Target, a DUF2795 domain-containing protein from Archaea: MTDDEAAPEAVYGVTFGPLKPALREHAYPVTKEELIEQYGGFELDHADGTDRLEAVLRRTDVATFREPQQVRDAILAVVGVDGTGNPVDPETVGRETGDWSRRSP

Starting design, a 70-residue minibinder: SSAMLARVIRLREEFRAGVPFSAEELRSAIRLLQRFNRYARRTGDERLKAYRPDARPLLHSALERAWELQ

Backbone model:
Amino acid sequence: MTDDEAAPEAVYGVTFGPLKPALREHAYPVTKEELIEQYGGFELDHADGTDRLEAVLRRTDVATFREPQQVRDAILAVVGVDGTGNPVDPETVGRETGDWSRRSP
Amino acid sequence: SSAMLARVIRLREEFRAGVPFSAEELRSAIRLLQRFNRYARRTGDERLKAYRPDARPLLHSALERAWELQ
Repeated sequence: MTDDEAAPEAVYGVTFGPLKPALREHAYPVTKEELIEQYGGFELDHADGTDRLEAVLRRTDVATFREPQQVRDAILAVVGVDGTGNPVDPETVGRETGDWSRRSP
Repeated sequence: SSAMLARVIRLREEFRAGVPFSAEELRSAIRLLQRFNRYARRTGDERLKAYRPDARPLLHSALERAWELQ
């Protein structure tokens, strides 16, 4: 079952788990404060440990997100690392990780 | 409103009692909790505002349950 669908894989060392579908299915545009109110207690496992989503989002300069991939990219820019352990480039992340919109069968 | 709070309280009791939920029921529960969290933050109704600490972890639980079903 899990191996036959999009499994929760680390993306640049970050494991989103249940947060991914939550962000994908949320209504947009959405403010950073709304996301913190709804999901701020989620713990994100990443290469250097675990941080609460609230702490990660407060480190971003984005006040309002237009689509779920913008939230993903903002998170990865804060805590993501590439395969060599270097911080990710936000522009590259968006191109490489693609669309987080509702998945087709 | 009072109906919304009653539904959230019932949902919490069902989660604590181990009631099984379908994927569709979990999606409905998630939407309810999101609406509650948004409304309760801004409302002047102290009963709803006071329930926010209980409702926020409940949303996390609903999302985890939905994740476990896939």

The site on the target combines an acidic helical stretch (E33, E34, E37, Q38, Y39), the nearby loop residue F42, and a largely nonpolar patch formed by G17, P18, P21 and A22. The binder meets it with helices 2 and 3. All structures and contacts here are modeled, and every ranking is a prediction of binding drawn from those models, not a measurement. Mutations are always in the binder, and each step is compared with the working design, the best up to that point.

Step 1, Q34S, ranks worse than the starting design. In helix 2, binder Q34 packs against target Q38 and hydrogen bonds to Q38 and Y39. Serine is probably too short to reach these partners, although the variant cannot be placed reliably on the target. The mutation is dropped.

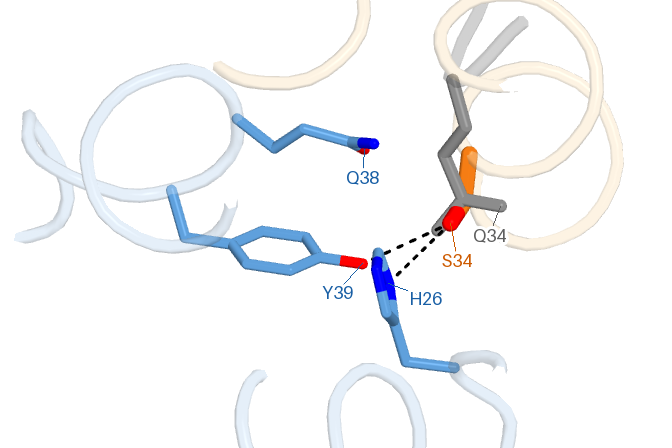
Q34S near target H26, Q38 and Y39, with the old side chain in gray, the new one in orange and target residues in blue. Only one of the repeated predictions is pictured each time, with dashes for its possible hydrogen bonds; the discussion ignores those that don't recur across predictions.

In step 2, L59S+E64N+W67D also ranks worse and is discarded. On helix 3, binder L59 rests on target Q38 and Y39, W67 covers target G17, P18 and P21, and E64 only grazes P18. The variant's binding mode is uncertain. Replacing large hydrophobic groups with small polar ones plausibly removes useful packing, but no single mutation can be blamed.

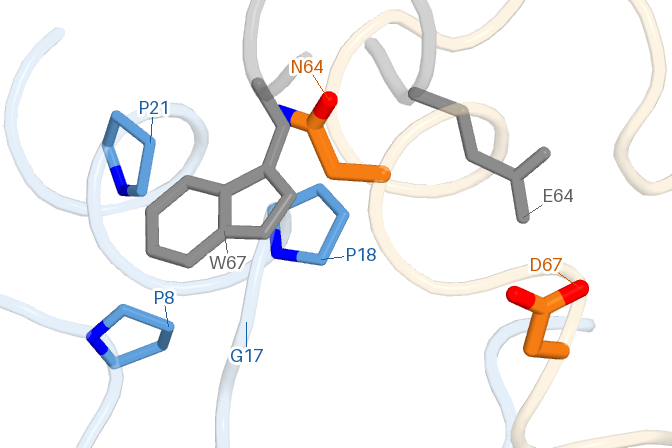
W67D and E64N near target P8, G17, P18 and P21, with the variant overlaid on the earlier pose.

Q70H, step 3, leaves the ranking about the same and is not kept. The binder's C-terminal glutamine has no persistent target contact, which may explain the indifference, though the variant's placement is unresolved.

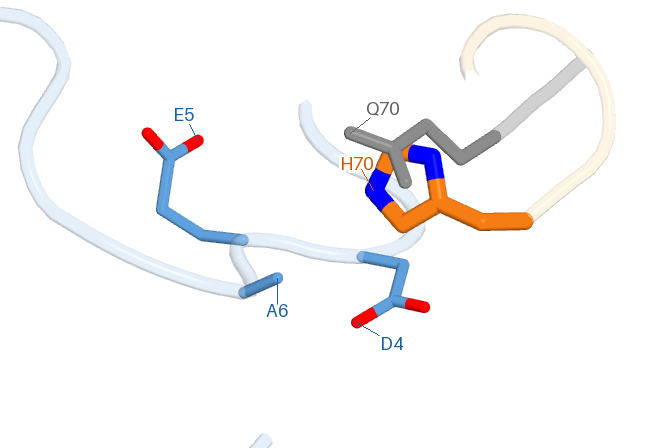
Q70H with target D4, E5 and A6.

Step 4 combines R52D+L59K+L63E in helix 3 and ranks worse. Binder R52 forms a salt bridge with target E37, so aspartate would bring like charges together. The other mutations put charges where L59 meets target Q38 and Y39 and where L63 meets target A22, Y39 and F42. Any of these could be costly, and no dependable model of the complex emerges. The starting design stands.

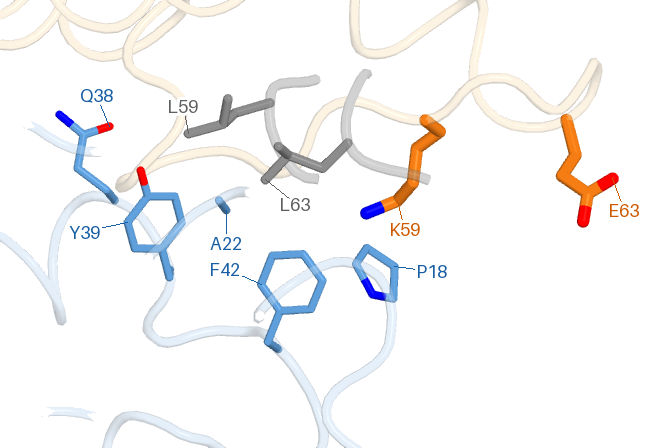
L63E and L59K near target P18, A22, Q38, Y39 and F42, with the variant overlaid on the earlier pose.

With R56I, step 5, the design ranks far better. The arginine in helix 3 hydrogen bonds to the backbone of target E37, whereas isoleucine only brushes E37 and Q38. Contacts shift elsewhere too. Binder Q34 trades its backbone hydrogen bond with target Q38 for one to the backbone of A22 and packs on target E25, while binder N37 settles against Q38. Binder L59 loses its packing on target Q38, and L63 its packing on Y39. Isoleucine's own contacts do not explain the gain, but a compact side chain may let the helices seat more favorably. This becomes the working design.

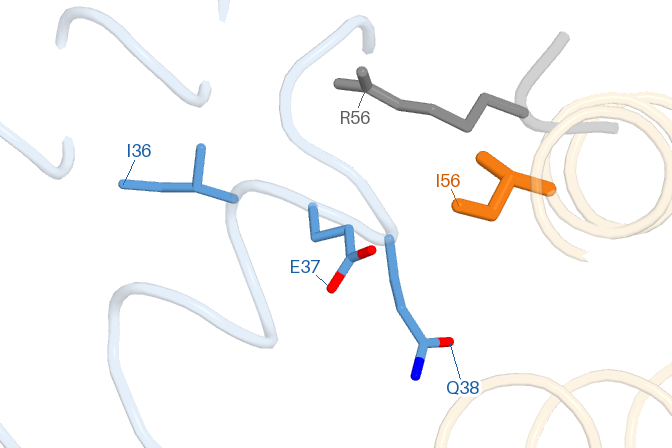
R56I beside target I36, E37 and Q38.

Step 6, N37L+L58A+W67Y, ranks far worse and is set aside. It removes the binder N37 amide from target Q38, shrinks the ring lying on the target's proline patch, and trims L58, which has no steady target contact. With no reliable pose for the variant, the cause cannot be assigned.

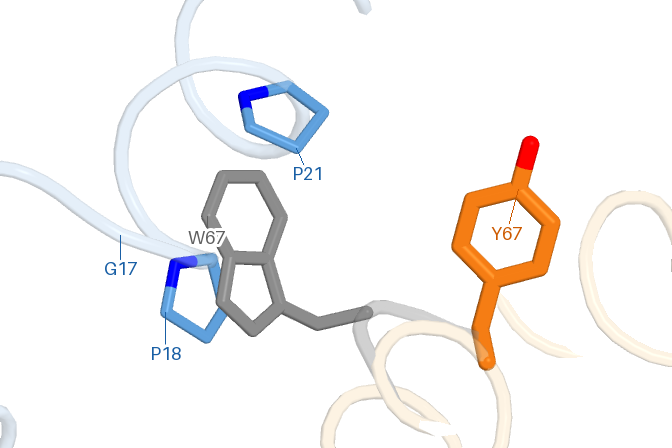
W67Y near target G17, P18 and P21, with the variant overlaid on the earlier pose.

R52H ranks better in step 7. The salt bridge to target E37 disappears and histidine only skims that residue, while binder L59 regains its packing on target Q38. The arginine's bridge is therefore dispensable here, perhaps because a smaller side chain lets helix 3 settle more easily. R52H joins R56I in the working design.

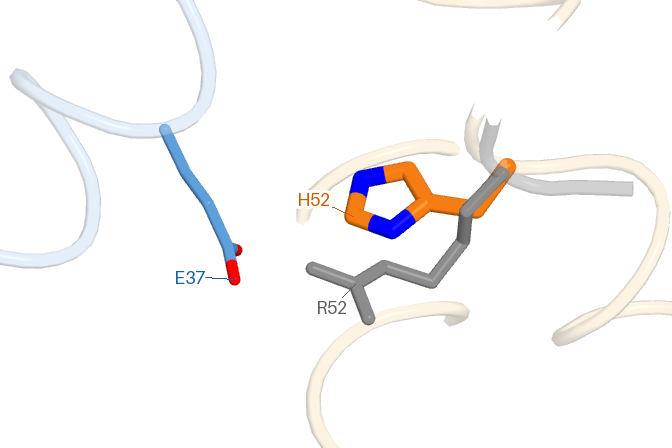
R52H beside target E37.

Step 8 makes W67Y alone and ranks about the same. Tyrosine keeps the packing on target G17 and P18 but not P21, and binder R27 picks up a contact with target E25. Either aromatic ring seems to suit this patch, since flat rings stack well against proline. The result also suggests that the loss in step 6 involves N37L or L58A. The working design retains tryptophan.

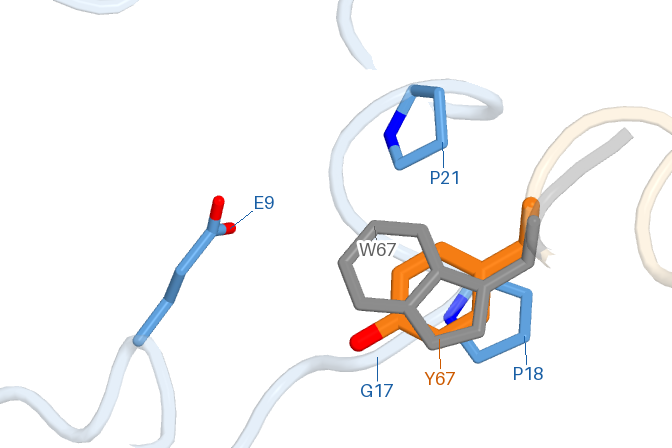
W67Y with target E9, G17, P18 and P21.

For F21Y, step 9, the ranking is essentially unchanged. Neither residue in this binder loop makes a lasting contact with the target. A hydrogen bond appears between binder H52 and target E37 without evident benefit, and the mutation is not carried forward.

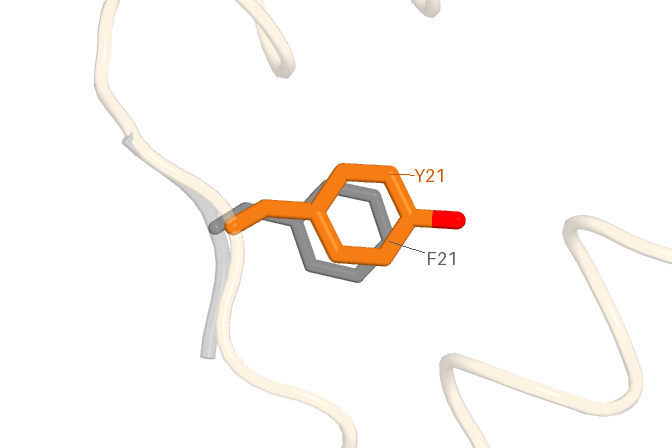
F21Y, with no target residue close enough to be drawn.

Step 10, the reversion I56R, ranks far worse. Isoleucine packs on target Q38 in the working design, whereas arginine makes only glancing contacts with target I36, E37, G40, G41 and E54. Binder Q34 and R38 lose their hydrogen bonds to the backbone of target A22 and A27, respectively. Binder N37 exchanges packing on target Q38 for a hydrogen bond, and Q34 gains packing there. Together with step 5, this suggests that a long, flexible side chain at position 56 disturbs the fit of helix 2. Isoleucine stays.

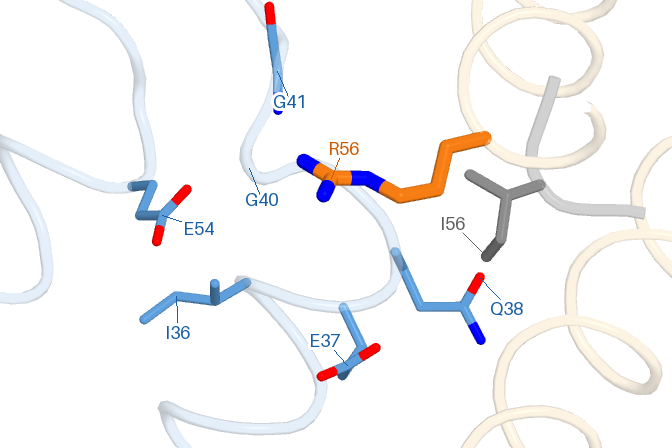
I56R among target I36, E37, Q38, G40, G41 and E54.

In step 11, I56L+L59Y+E64D ranks far worse and is rejected. Binder I56 and L59 both lean on target Q38, and L59 also on Y39, while E64 is peripheral. Changing the branching at 56 and adding a bulky ring at 59 could crowd this region. The variant yields no trustworthy pose, however, and the mutations are not separated.

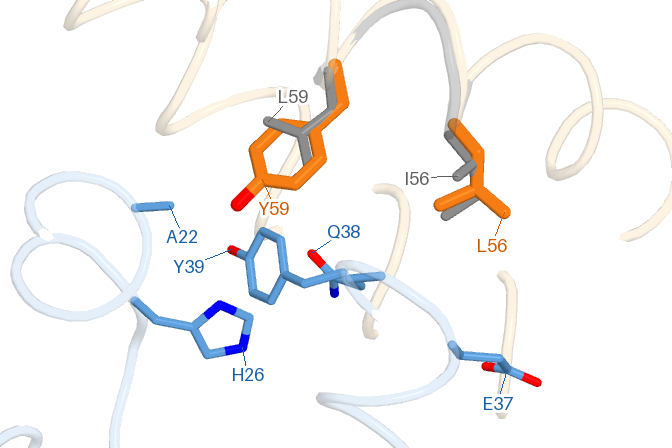
L59Y and I56L near target A22, H26, E37, Q38 and Y39, with the variant overlaid on the earlier pose.

Q34N, step 12, ranks worse. Asparagine still hydrogen bonds to target Q38 and Y39, but lacks glutamine's bond to the A22 backbone and its packing on target H26. Binder R38 also stops packing on target E34. The amide is the same and the chain is one methylene shorter, so reach appears to matter, as the serine in step 1 also suggests. Glutamine is retained.

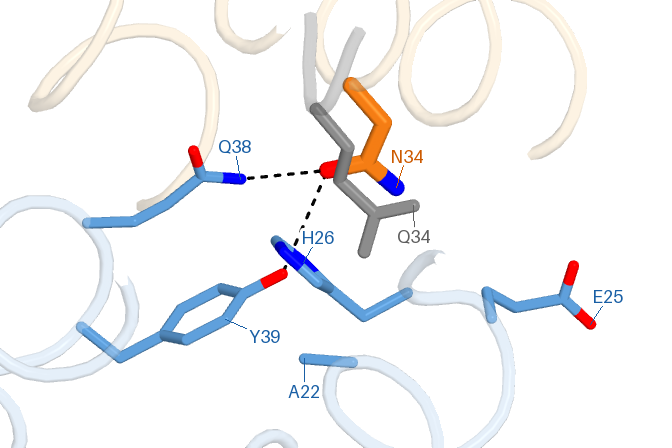
Q34N with target A22, E25, H26, Q38 and Y39.

Step 13 introduces H60N, which ranks far worse. In helix 3, binder H60 hydrogen bonds to the backbone of target Q38 and packs against F42. Asparagine can form hydrogen bonds but has no ring to lay against phenylalanine. That is a likely cause, though the variant's position on the target is uncertain. The working design keeps histidine.

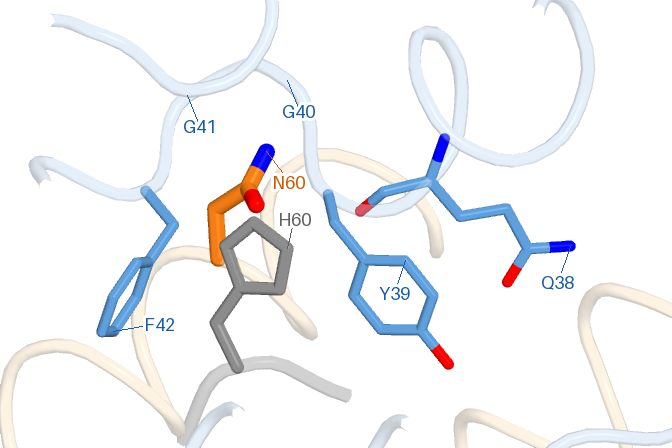
H60N near target Q38, Y39, G40, G41 and F42.

E13R+I30V+H52K ranks better in step 14. Where histidine made only slight contact, lysine packs along target E37 and forms a salt bridge with it. Binder I56 shifts its packing from target Q38 to E37. Positions 13 and 30, in helices 1 and 2, have no steady target contact before or after. Lysine may supply charge with less bulk than the original arginine, but E13R also makes the binder more positive toward an acidic target, and the gain belongs to the set. All three mutations enter the working design.

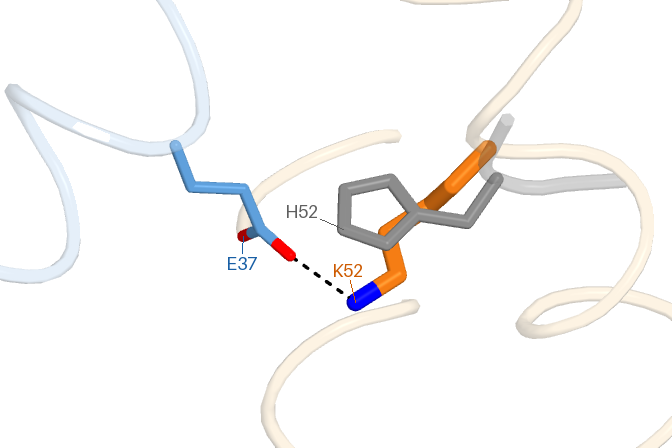
H52K beside target E37.

Step 15, R38Y+R41K+L59F, ranks far worse and is not adopted. In helix 2, binder R38 forms a salt bridge with target E34 and hydrogen bonds to the backbone of A27 and P29. Binder R41 lies along target E33, E34 and E37, pairing with the charge of E37. Tyrosine and lysine are unlikely to reproduce this network, and phenylalanine at 59 may crowd target Q38 and Y39. These explanations remain tentative because the variant has no well-defined pose.

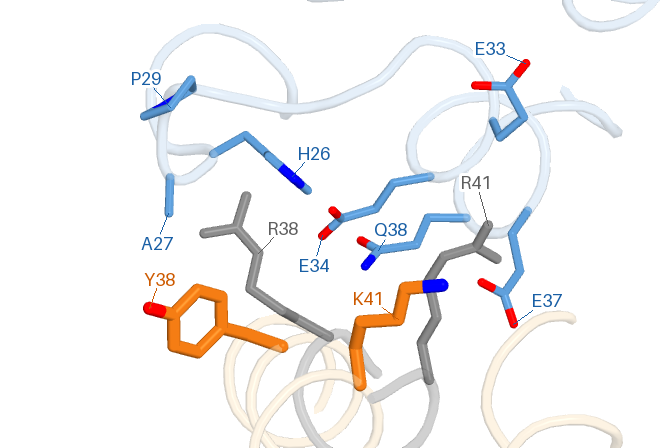
R38Y and R41K near target H26, A27, P29, E33, E34, E37 and Q38.

In step 16, N37F+I56R+W67Y ranks worse despite several new contacts. Binder F37 packs on target E37 as well as Q38, and R56 replaces isoleucine's packing with a hydrogen bond to the E37 backbone. Binder Y67 covers target G17, P18 and P21 and hydrogen bonds to E9. Binder Q34 gains packing on target H26, while R38 loses its packing on target E34. Steps 8 and 10 make I56R the main suspect, but the effect of N37F is not isolated. The working design is unchanged.

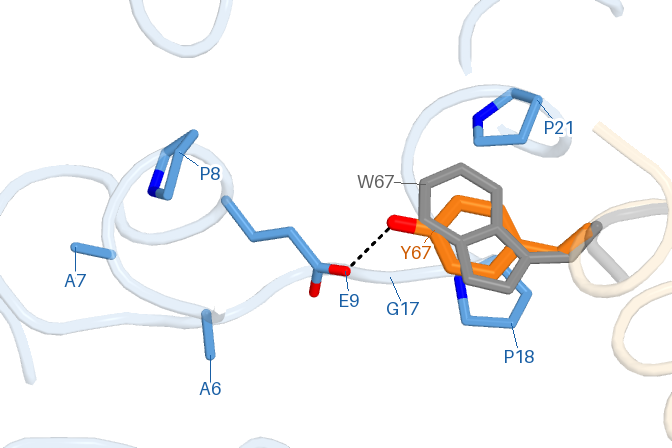
W67Y with target A6, A7, P8, E9, G17, P18 and P21.

The best design overall is that of step 14. It differs from the start by E13R+I30V+R52K+R56I, ranks far better, and has a confidently predicted interface.

Final sequence: SSAMLARVIRLRREFRAGVPFSAEELRSAVRLLQRFNRYARRTGDERLKAYKPDAIPLLHSALERAWELQ

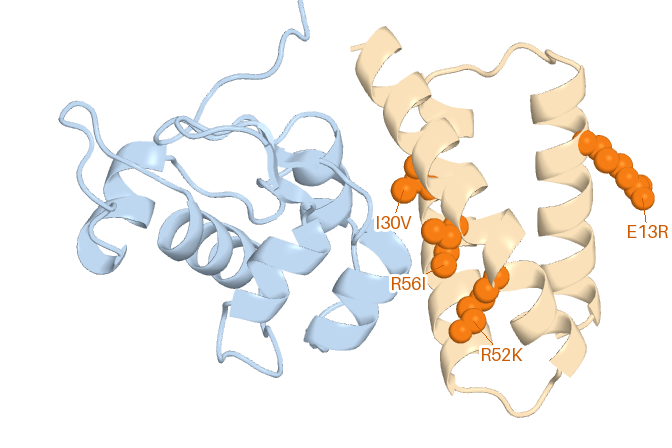
The final complex, with the target in pale blue, the binder in pale orange and side chains that differ from the start as orange spheres.

For this target, the predictions favor a binder that pairs a polar, positively charged helix 2 with a more hydrophobic helix 3. On helix 2, position 34 needs the reach of glutamine to link target A22 with Q38 and Y39, and N37 rests on Q38. Binder R38, R41 and R42 complement target E34 and E37, although none is tested alone.

On helix 3, the models prefer isoleucine to arginine at 56 and histidine to asparagine at 60, beside target F42. At 52, histidine outranks arginine, and lysine pairs with target E37 in the best design. Leucines at 59 and 63 cover the surface around target Y39, and either tryptophan or tyrosine at 67 suits the proline patch.

The clearest changes to avoid are arginine at 56, a shorter side chain at 34 and asparagine at 60. Charged or small polar residues at 59, 63 or 67, and aromatic rings at 59, also appear unfavorable, though that evidence comes only from combined mutations.